# Side chains of a minibinder against eIF5

The target is eukaryotic translation initiation factor 5 (eIF5).

Target sequence: MSVNVNRSVSDQFYRYKMPRLIAKVEGKGNGIKTVIVNMVDVAKALNRPPTYPTKFFGCELGAQTQFDTKNDRYIVNGSHEANKLQDMLDGFIKKFVLGY

Starting binder sequence: SFEALLRANARALPLIAFDILDRYLRWKARGGRGDDEAIRAISDEDIAVLEELIDIFAAARRDPSAYDRLSPAQRRMILKMLAYARRRQ

In silico complex, binder last:
């Protein structure tokens, strides 16, 4: 049957196992930022460049993003919890991978 | 007007952009084959413009004047995005 509802995302992740986002908050005050330390691995499981989900977070949060691809650092300005970013990523997958 | 179109679709435009990017990547991974006619109309140049627009959409969340300096190519791409979204319904 077609892969439109829940199953296609679950099948893809079941087959390759997507890791959960790991985020570290760095800095203080106006310089506070969130580094997604395993974005390369997460993006690989999504078969996407790691800049795409990072920019998606920027659009959803209204936050600037930064990429240091030499050091695999993918950054969203501000303090953001890993679980909230994970929920946003799950929503991204649902809308754009499943076609809802 | 174009400005009214932007206001009416401000929240949807970033989501449409990521839908296009996702489908384009899948279509390219298949060697550009398959029955995705809407994505076949999207060129690599269009994707480069779309990536510029994503940065503008994020900036516009903070400051709507980010829309004041859209290039003609960026304006055309926004219209393509909205046409794409209508076909996806």
């Amino acid at each position: 049957m077609s892969v439109n509802v829940n199953r296609s995302v679950s099948d893809q992740f079941y087959r390759y196992k997507m890791p959960r986002l790991i985020a570290k908050v760095e800095g203080k005050g106006n310089g506070i930022k969130t580094v997604i330390v395993n974005m390369v691995d997460v993006a690989k499981a999504l078969n996407r460049p790691p800049t795409y989900p990072t920019k998606f977070f920027g659009c959803e949060l209204g936050a600037q993003t930064q990429f240091d691809t030499k050091n695999d650092r993918y950054i969203v300005n501000g303090s953001h919890e890993a679980n909230k970013l994970q929920d946003m990523l799950d929503g991204f997958i649902k809308k754009f991978v499943l076609g809802y | 007007s174009f400005e009214a179109l932007l206001r009416a679709n401000a929240r949807a435009l970033p989501l449409i952009a990521f839908d296009i990017l996702d489908r384009y990547l899948r279509w390219k991974a298949r060697g550009g084959r398959g029955d995705d006619e809407a994505i076949r109309a999207i060129s690599d140049e269009d994707i480069a413009v779309l990536e510029e627009l994503i940065d503008i959409f994020a900036a516009a969340r903070r400051d709507p004047s980010a829309y004041d300096r859209l290039s003609p190519a960026q304006r055309r791409m926004i219209l393509k995005m909205l046409a794409y979204a209508r076909r996806r319904q």

All structures and binding effects described here are computed, not measured.

## Around target Y52 and its helix

Problem: The starting binder is the first template. Its E51, on helix 3, hydrogen-bonds to target Y52. For predicted binding, is the E51R mutant an upgrade or a downgrade?

Solution: A downgrade, so the template stays. The mutant cannot be placed reliably on the target. Arginine probably disrupts the hydrogen bond and brings positive charge toward a helix that already carries target K55.

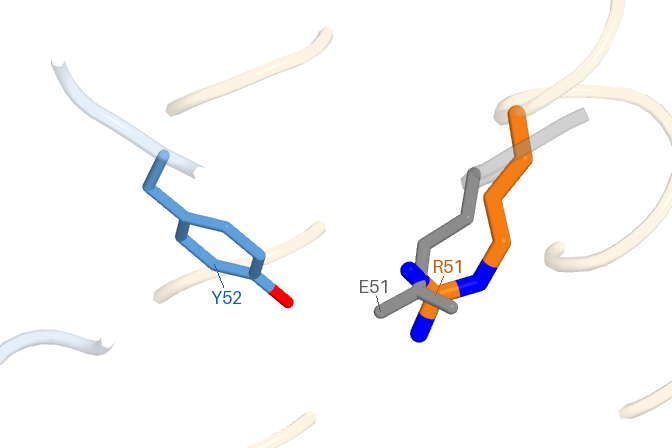
Binder mutation E51R beside target Y52, with the old side chain gray, the new one orange and the target residue blue. Throughout, dashed lines are the polar contacts of just the one model drawn; the description keeps to bonds found in a majority of the models.

Problem: Binder F18, on helix 1, nestles against target K55, F56, C59 and F96. Is predicted binding lower or higher after F18Y?

Solution: Much lower, with no dependable model of the complex. Tyrosine adds only a hydroxyl, which suggests that this largely nonpolar pocket lacks the room or a hydrogen-bond partner for it.

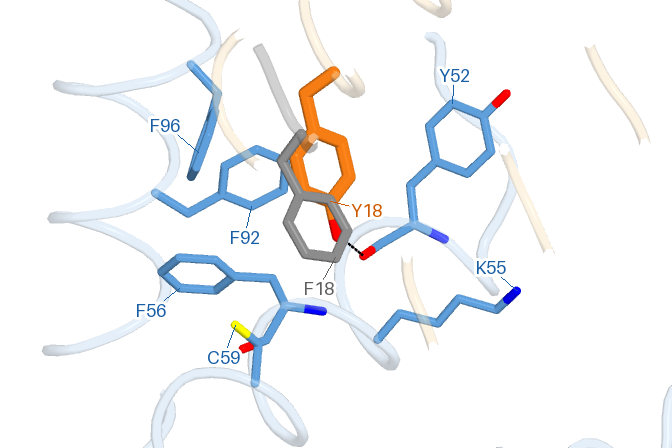
Binder mutation F18Y with target Y52, K55, F56, C59, F92 and F96.

Problem: Binder L21, on helix 1, rests against target Y52. Would the L21E mutant be preferred over the template for engaging the target?

Solution: No, the template is predicted to bind better. The mutant's placement is uncertain, but a carboxylate beside the aromatic ring would likely give up water for little return.

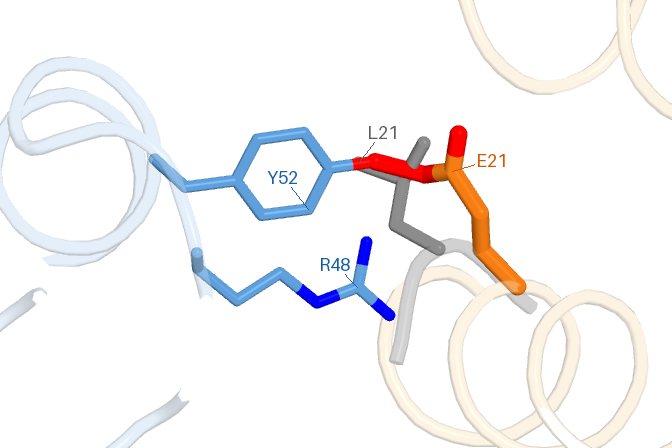
Binder mutation L21E with target R48 and Y52.

Problem: L21A shortens the same binder leucine, next to target Y52, to a methyl group. Is this mutant a predicted upgrade or downgrade?

Solution: Neither; it is a sideways move, and the template keeps L21. Alanine still touches target Y52, although binder R26 loses its hydrogen bond to the backbone of target F96. Avoiding a negative charge here seems to matter more than bulk.

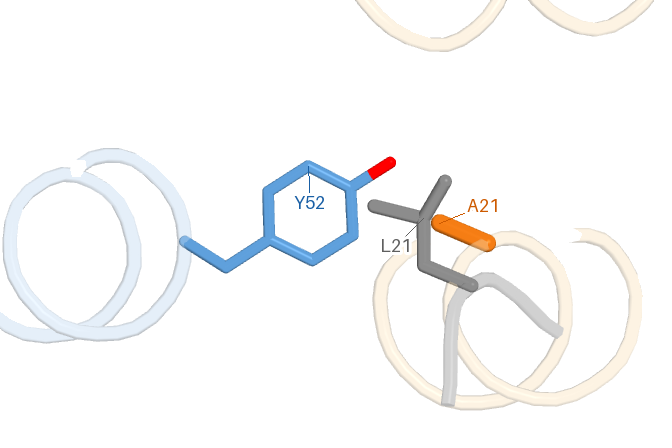
Binder mutation L21A beside target Y52.

Problem: F18L puts leucine in place of the binder ring that contacts target K55, F56, C59 and F96. Is computed binding lower or higher?

Solution: Lower, and the new contacts cannot be assigned with confidence. Leucine is hydrophobic too, so the pocket probably also depends on the size and flat shape of phenylalanine.

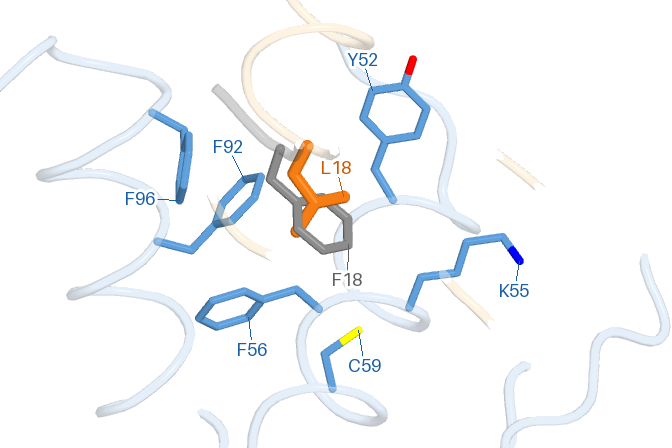
Binder mutation F18L among target Y52, K55, F56, C59, F92 and F96.

Problem: F18V swaps that same binder ring, set against target K55, F56, C59 and F96, for valine. Would this mutant be preferred over the template?

Solution: No, the template is expected to bind far better. No clear bound arrangement emerges. Valine is shorter than leucine and less suited to a helix, which may explain the larger penalty.

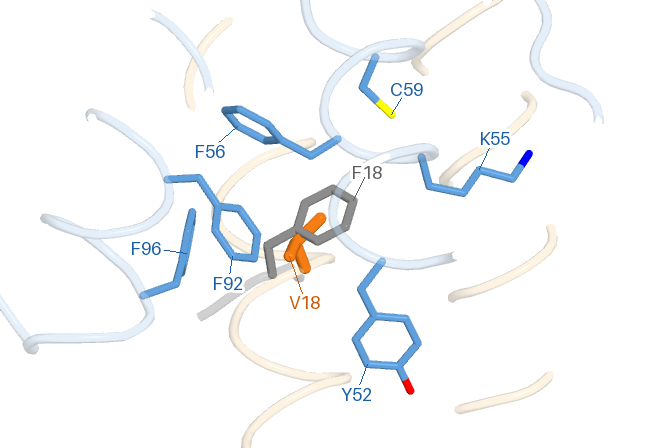
Binder mutation F18V among target Y52, K55, F56, C59, F92 and F96.

## The flanks of the helix 1 contact surface

Problem: Binder L15, on helix 1, only grazes target E60, K95 and F96. For modelled binding, is the L15F mutant an upgrade or a downgrade?

Solution: Neither, and the mutation is not kept. The new ring lies against target F56, K95 and F96, while binder F18 loses touch with target C59. The gain at the edge may be offset by disturbance of the neighboring pocket.

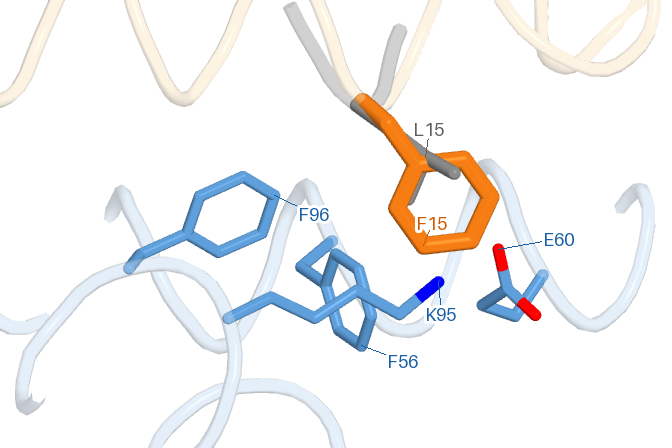
Binder mutation L15F with target F56, E60, K95 and F96.

Problem: Farther along helix 1, binder L25 leans on target Y52. Is predicted binding lower or higher after L25F?

Solution: Higher, and this mutant becomes the template. F25 keeps the contact with target Y52 and reaches R48 and P49 in the adjoining loop. Binder D22 also gains packing against target R48, while binder R26 gives up its hydrogen bond to the backbone of target F96. The broader ring likely helps by covering surface that leucine leaves open.

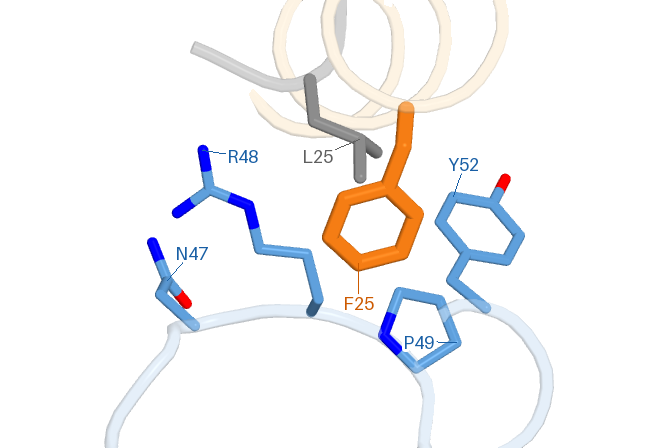
Binder mutation L25F with target N47, R48, P49 and Y52.

## Helix 3 opposite target K55

Problem: Binder I54, on helix 3, lies against target K55. Would the I54D mutant be preferred over the template, which now carries F25?

Solution: No, the template's predicted binding is far better, and the mutant has no trustworthy placement. Aspartate might seem a good partner for lysine, but much of a lysine side chain is hydrocarbon, and isoleucine probably covers that part.

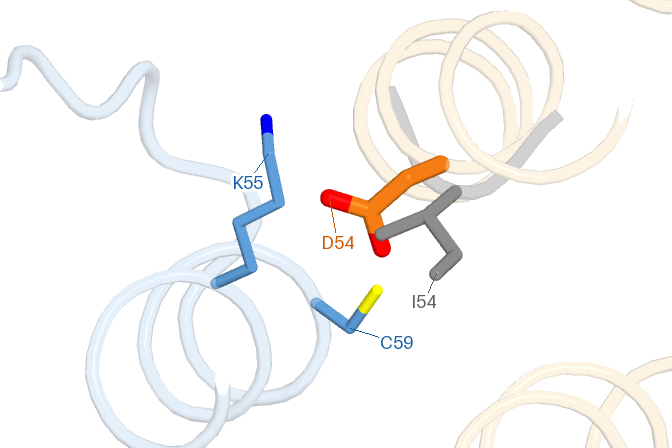
Binder mutation I54D, overlaid on the template's pose, with target K55 and C59.

Problem: I54S replaces the same binder contact with target K55 by a small, uncharged polar residue. Is this a predicted upgrade or downgrade?

Solution: A large downgrade, again without a reliable complex. Since neutral serine also fares badly, the loss of nonpolar bulk is the likelier common cause.

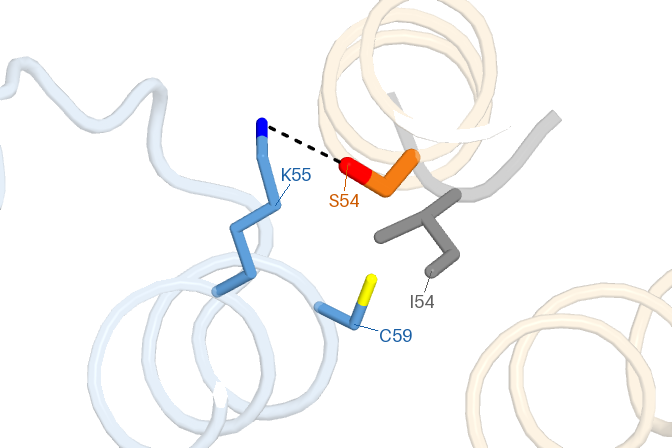
Binder mutation I54S with target K55 and C59.

## Helix 1 between target F96 and R48

Problem: Binder D19, on helix 1, touches target F96. Is computed binding lower or higher after D19F?

Solution: Lower. F19 contacts the same target F96 and finds no new partner, while the distant binder R62 loses a hydrogen bond that it makes to the backbone of target G62 in this template. The bulky ring may shift the binder a little, though the contacts do not settle the cause.

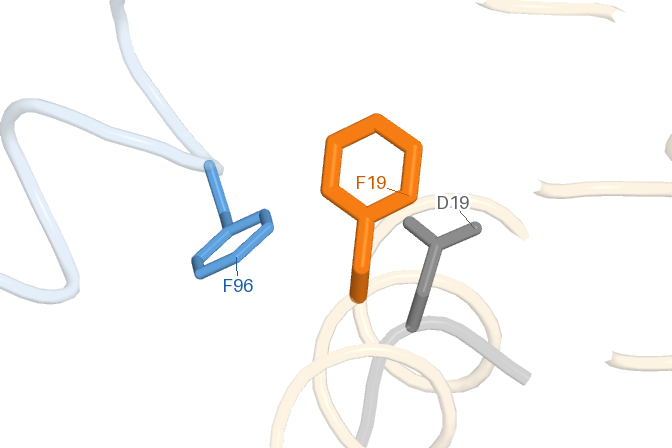
Binder mutation D19F beside target F96.

Problem: Binder L21 still sits against target Y52 in the template carrying F25. Would the L21E mutant be preferred in this setting?

Solution: No, the template is predicted to bind far better, and the mutant's position is unresolved. The penalty is larger than before, perhaps because the nearby binder F25 further shields the carboxylate from water.

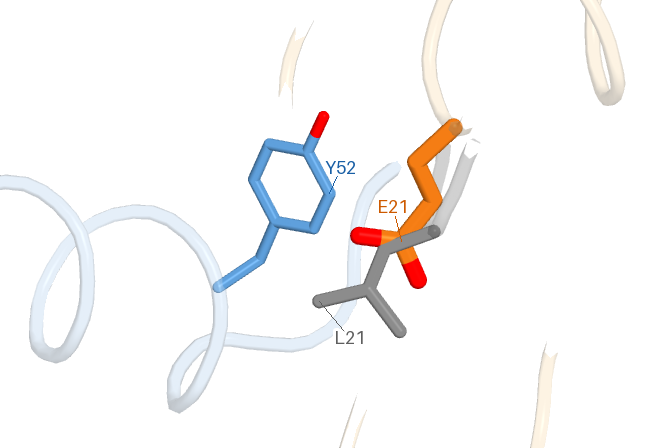
Binder mutation L21E beside target Y52.

Problem: Binder R26, on helix 1, lies close to target R48, which is also positive. For predicted binding, is the R26W mutant an upgrade or a downgrade?

Solution: A downgrade. Tryptophan removes the pairing of like charges and settles against target N47 and R48, so the contacts do not explain the result. A flexible, water-friendly side chain may simply suit this edge better.

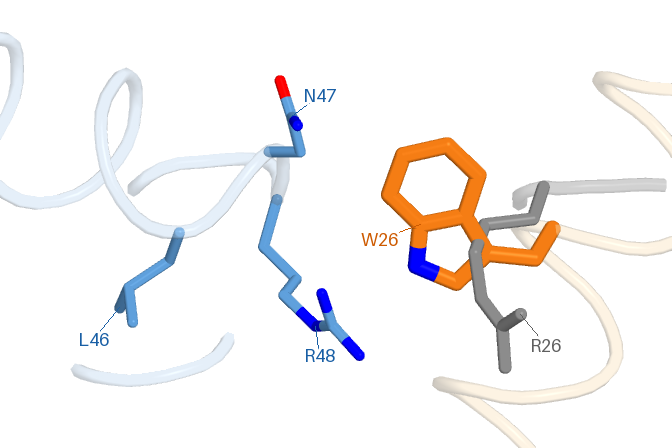
Binder mutation R26W with target L46, N47 and R48.

Problem: In the current template, binder F18 contacts target K55, F56, C59 and F92. Is modelled binding lower or higher after F18L here?

Solution: Lower, as on the starting template. Leucine touches target F56, C59 and F96 but not K55 or F92, which supports the idea that it fills the pocket less completely than the ring.

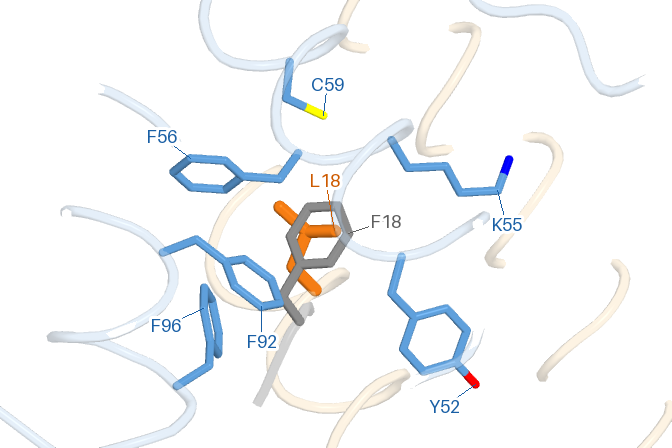
Binder mutation F18L with target Y52, K55, F56, C59, F92 and F96.

## The rim, from the target loops to F96

Problem: Binder R61, on helix 3, hydrogen-bonds to the backbone of target C59 and E60 and rests on target G62. Would the R61P mutant be preferred over the template?

Solution: No, the template is expected to bind far better. The mutant yields no convincing complex. Arginine appears to cap the free carbonyls at the end of the target helix. Proline cannot donate those hydrogen bonds and may also distort the binder's own helix.

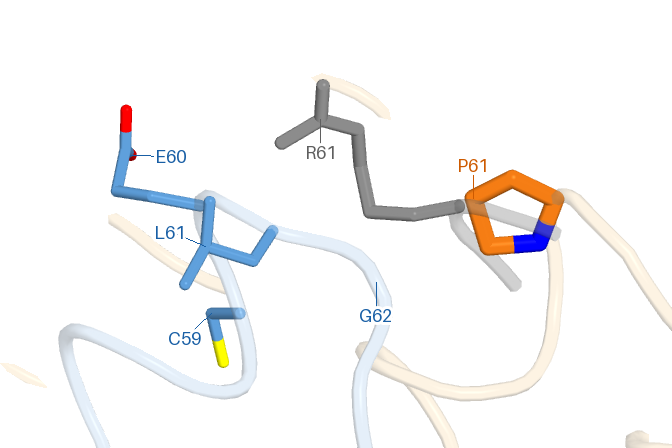
Binder mutation R61P with target C59, E60, L61 and G62.

Problem: Binder D22, on helix 1, forms a salt bridge with target R48 and lies against both that residue and target F96. Is the D22W mutant a predicted upgrade or downgrade?

Solution: A downgrade. Tryptophan reaches target L46, R48, F92 and V97, and a backbone hydrogen bond links it to R48, but the salt bridge is gone. Elsewhere, binder E51 gains a hydrogen bond to target Y52, and binder R62 trades its hydrogen bond to target G62 for contact with Q64. Binder F25 leaves target P49, and binder R26 is no longer close to target R48. The new packing apparently cannot repay the lost charge pair and the rearrangement.

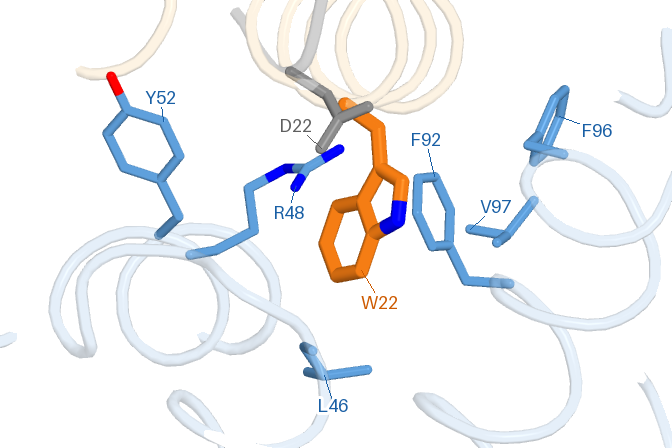
Binder mutation D22W with target L46, R48, Y52, F92, F96 and V97.

Problem: D19K reverses the charge of binder D19, which sits against target F96. Is predicted binding lower or higher?

Solution: Higher, and K19 joins F25 in the template. Lysine touches the same target F96, so the contacts alone give no explanation. Its flexible hydrocarbon stem may suit the ring better than either a carboxylate or a rigid phenylalanine, and lysine also favors a helix more than aspartate does.

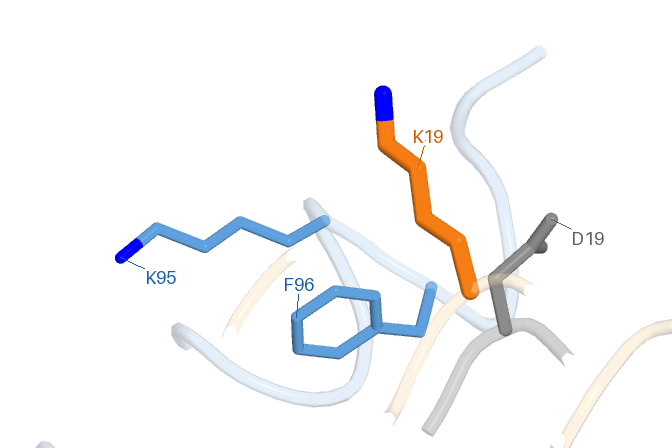
Binder mutation D19K with target K95 and F96.

Problem: In this template, binder L15 makes only glancing contact with target K95 and F96. Would the L15A mutant be preferred for engaging the target?

Solution: Yes, it is predicted to bind better and becomes the template. Alanine fits against target F96, and binder E51 gains contact with target K55. A small, helix-friendly residue may let the binder seat more comfortably, consistent with the extra bulk of L15F bringing no net gain on the starting template.

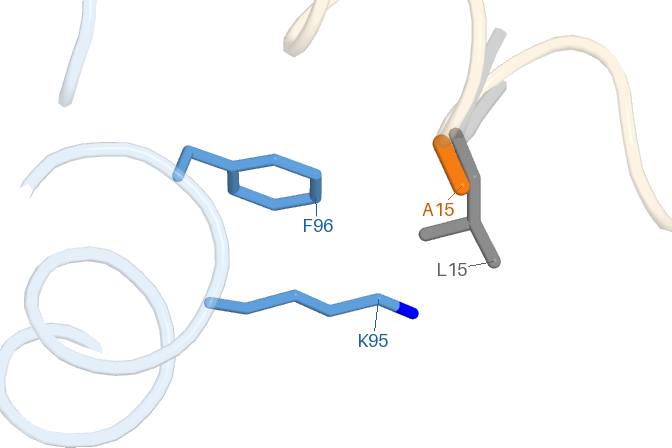
Binder mutation L15A with target K95 and F96.

Problem: Binder R62, on helix 3, rests on target G62 and hydrogen-bonds to its backbone. For computed binding, is the R62H mutant an upgrade or a downgrade?

Solution: Neither; it is a sideways move, and R62 stays. Histidine preserves the packing and the hydrogen bond, which suggests that these matter more here than the length or charge of arginine.

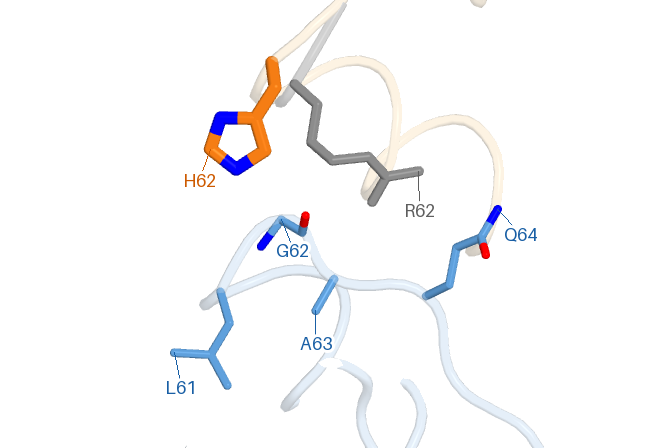
Binder mutation R62H with target L61, G62, A63 and Q64.

## The whole interface

The best design of the series carries L15A, D19K and L25F. It is predicted to bind far better than the starting binder, and its interface is modelled with confidence.

Final binder sequence: SFEALLRANARALPAIAFKILDRYFRWKARGGRGDDEAIRAISDEDIAVLEELIDIFAAARRDPSAYDRLSPAQRRMILKMLAYARRRQ

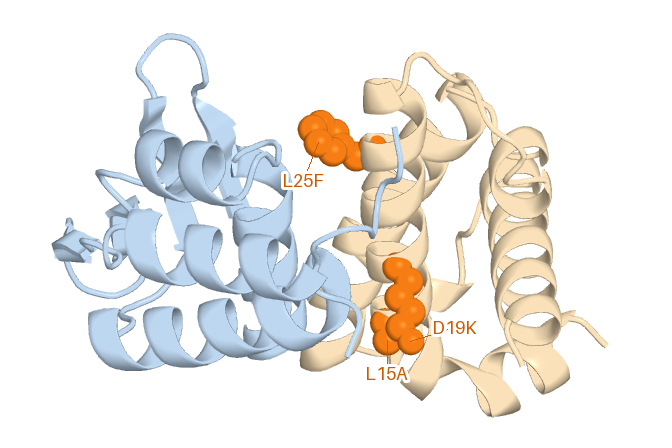
The final complex, with the target pale blue, the binder pale orange and the side chains that differ from the start as orange spheres.

On binder helix 1, the predictions favor phenylalanine at position 18, in the pocket formed by target K55, F56, C59 and F96, and again at position 25, across target N47, R48, P49 and Y52. Between them, binder position 21 suits a nonpolar residue, with leucine and alanine about equal. Beside target F96, they favor a small alanine at binder position 15 and a flexible lysine at 19. Binder D22 supplies a salt bridge to target R48.

On binder helix 3, the predictions favor nonpolar I54 against target K55, glutamate over arginine at position 51, and R61 donating hydrogen bonds to the backbone of target C59 and E60. Binder position 62 accepts arginine or histidine as a partner for target G62. Binder D55 pairs with target K55, and binder A58 fits against target G58 and C59, but no mutant tests either.

The largest predicted losses come from tyrosine or valine at binder position 18, glutamate at 21, aspartate or serine at 54, and proline at 61. Leucine at 18 is also disfavored, as are phenylalanine at 19 and tryptophan at 22 or 26. Among the mutants examined, an added aromatic ring improves predicted binding only at binder position 25.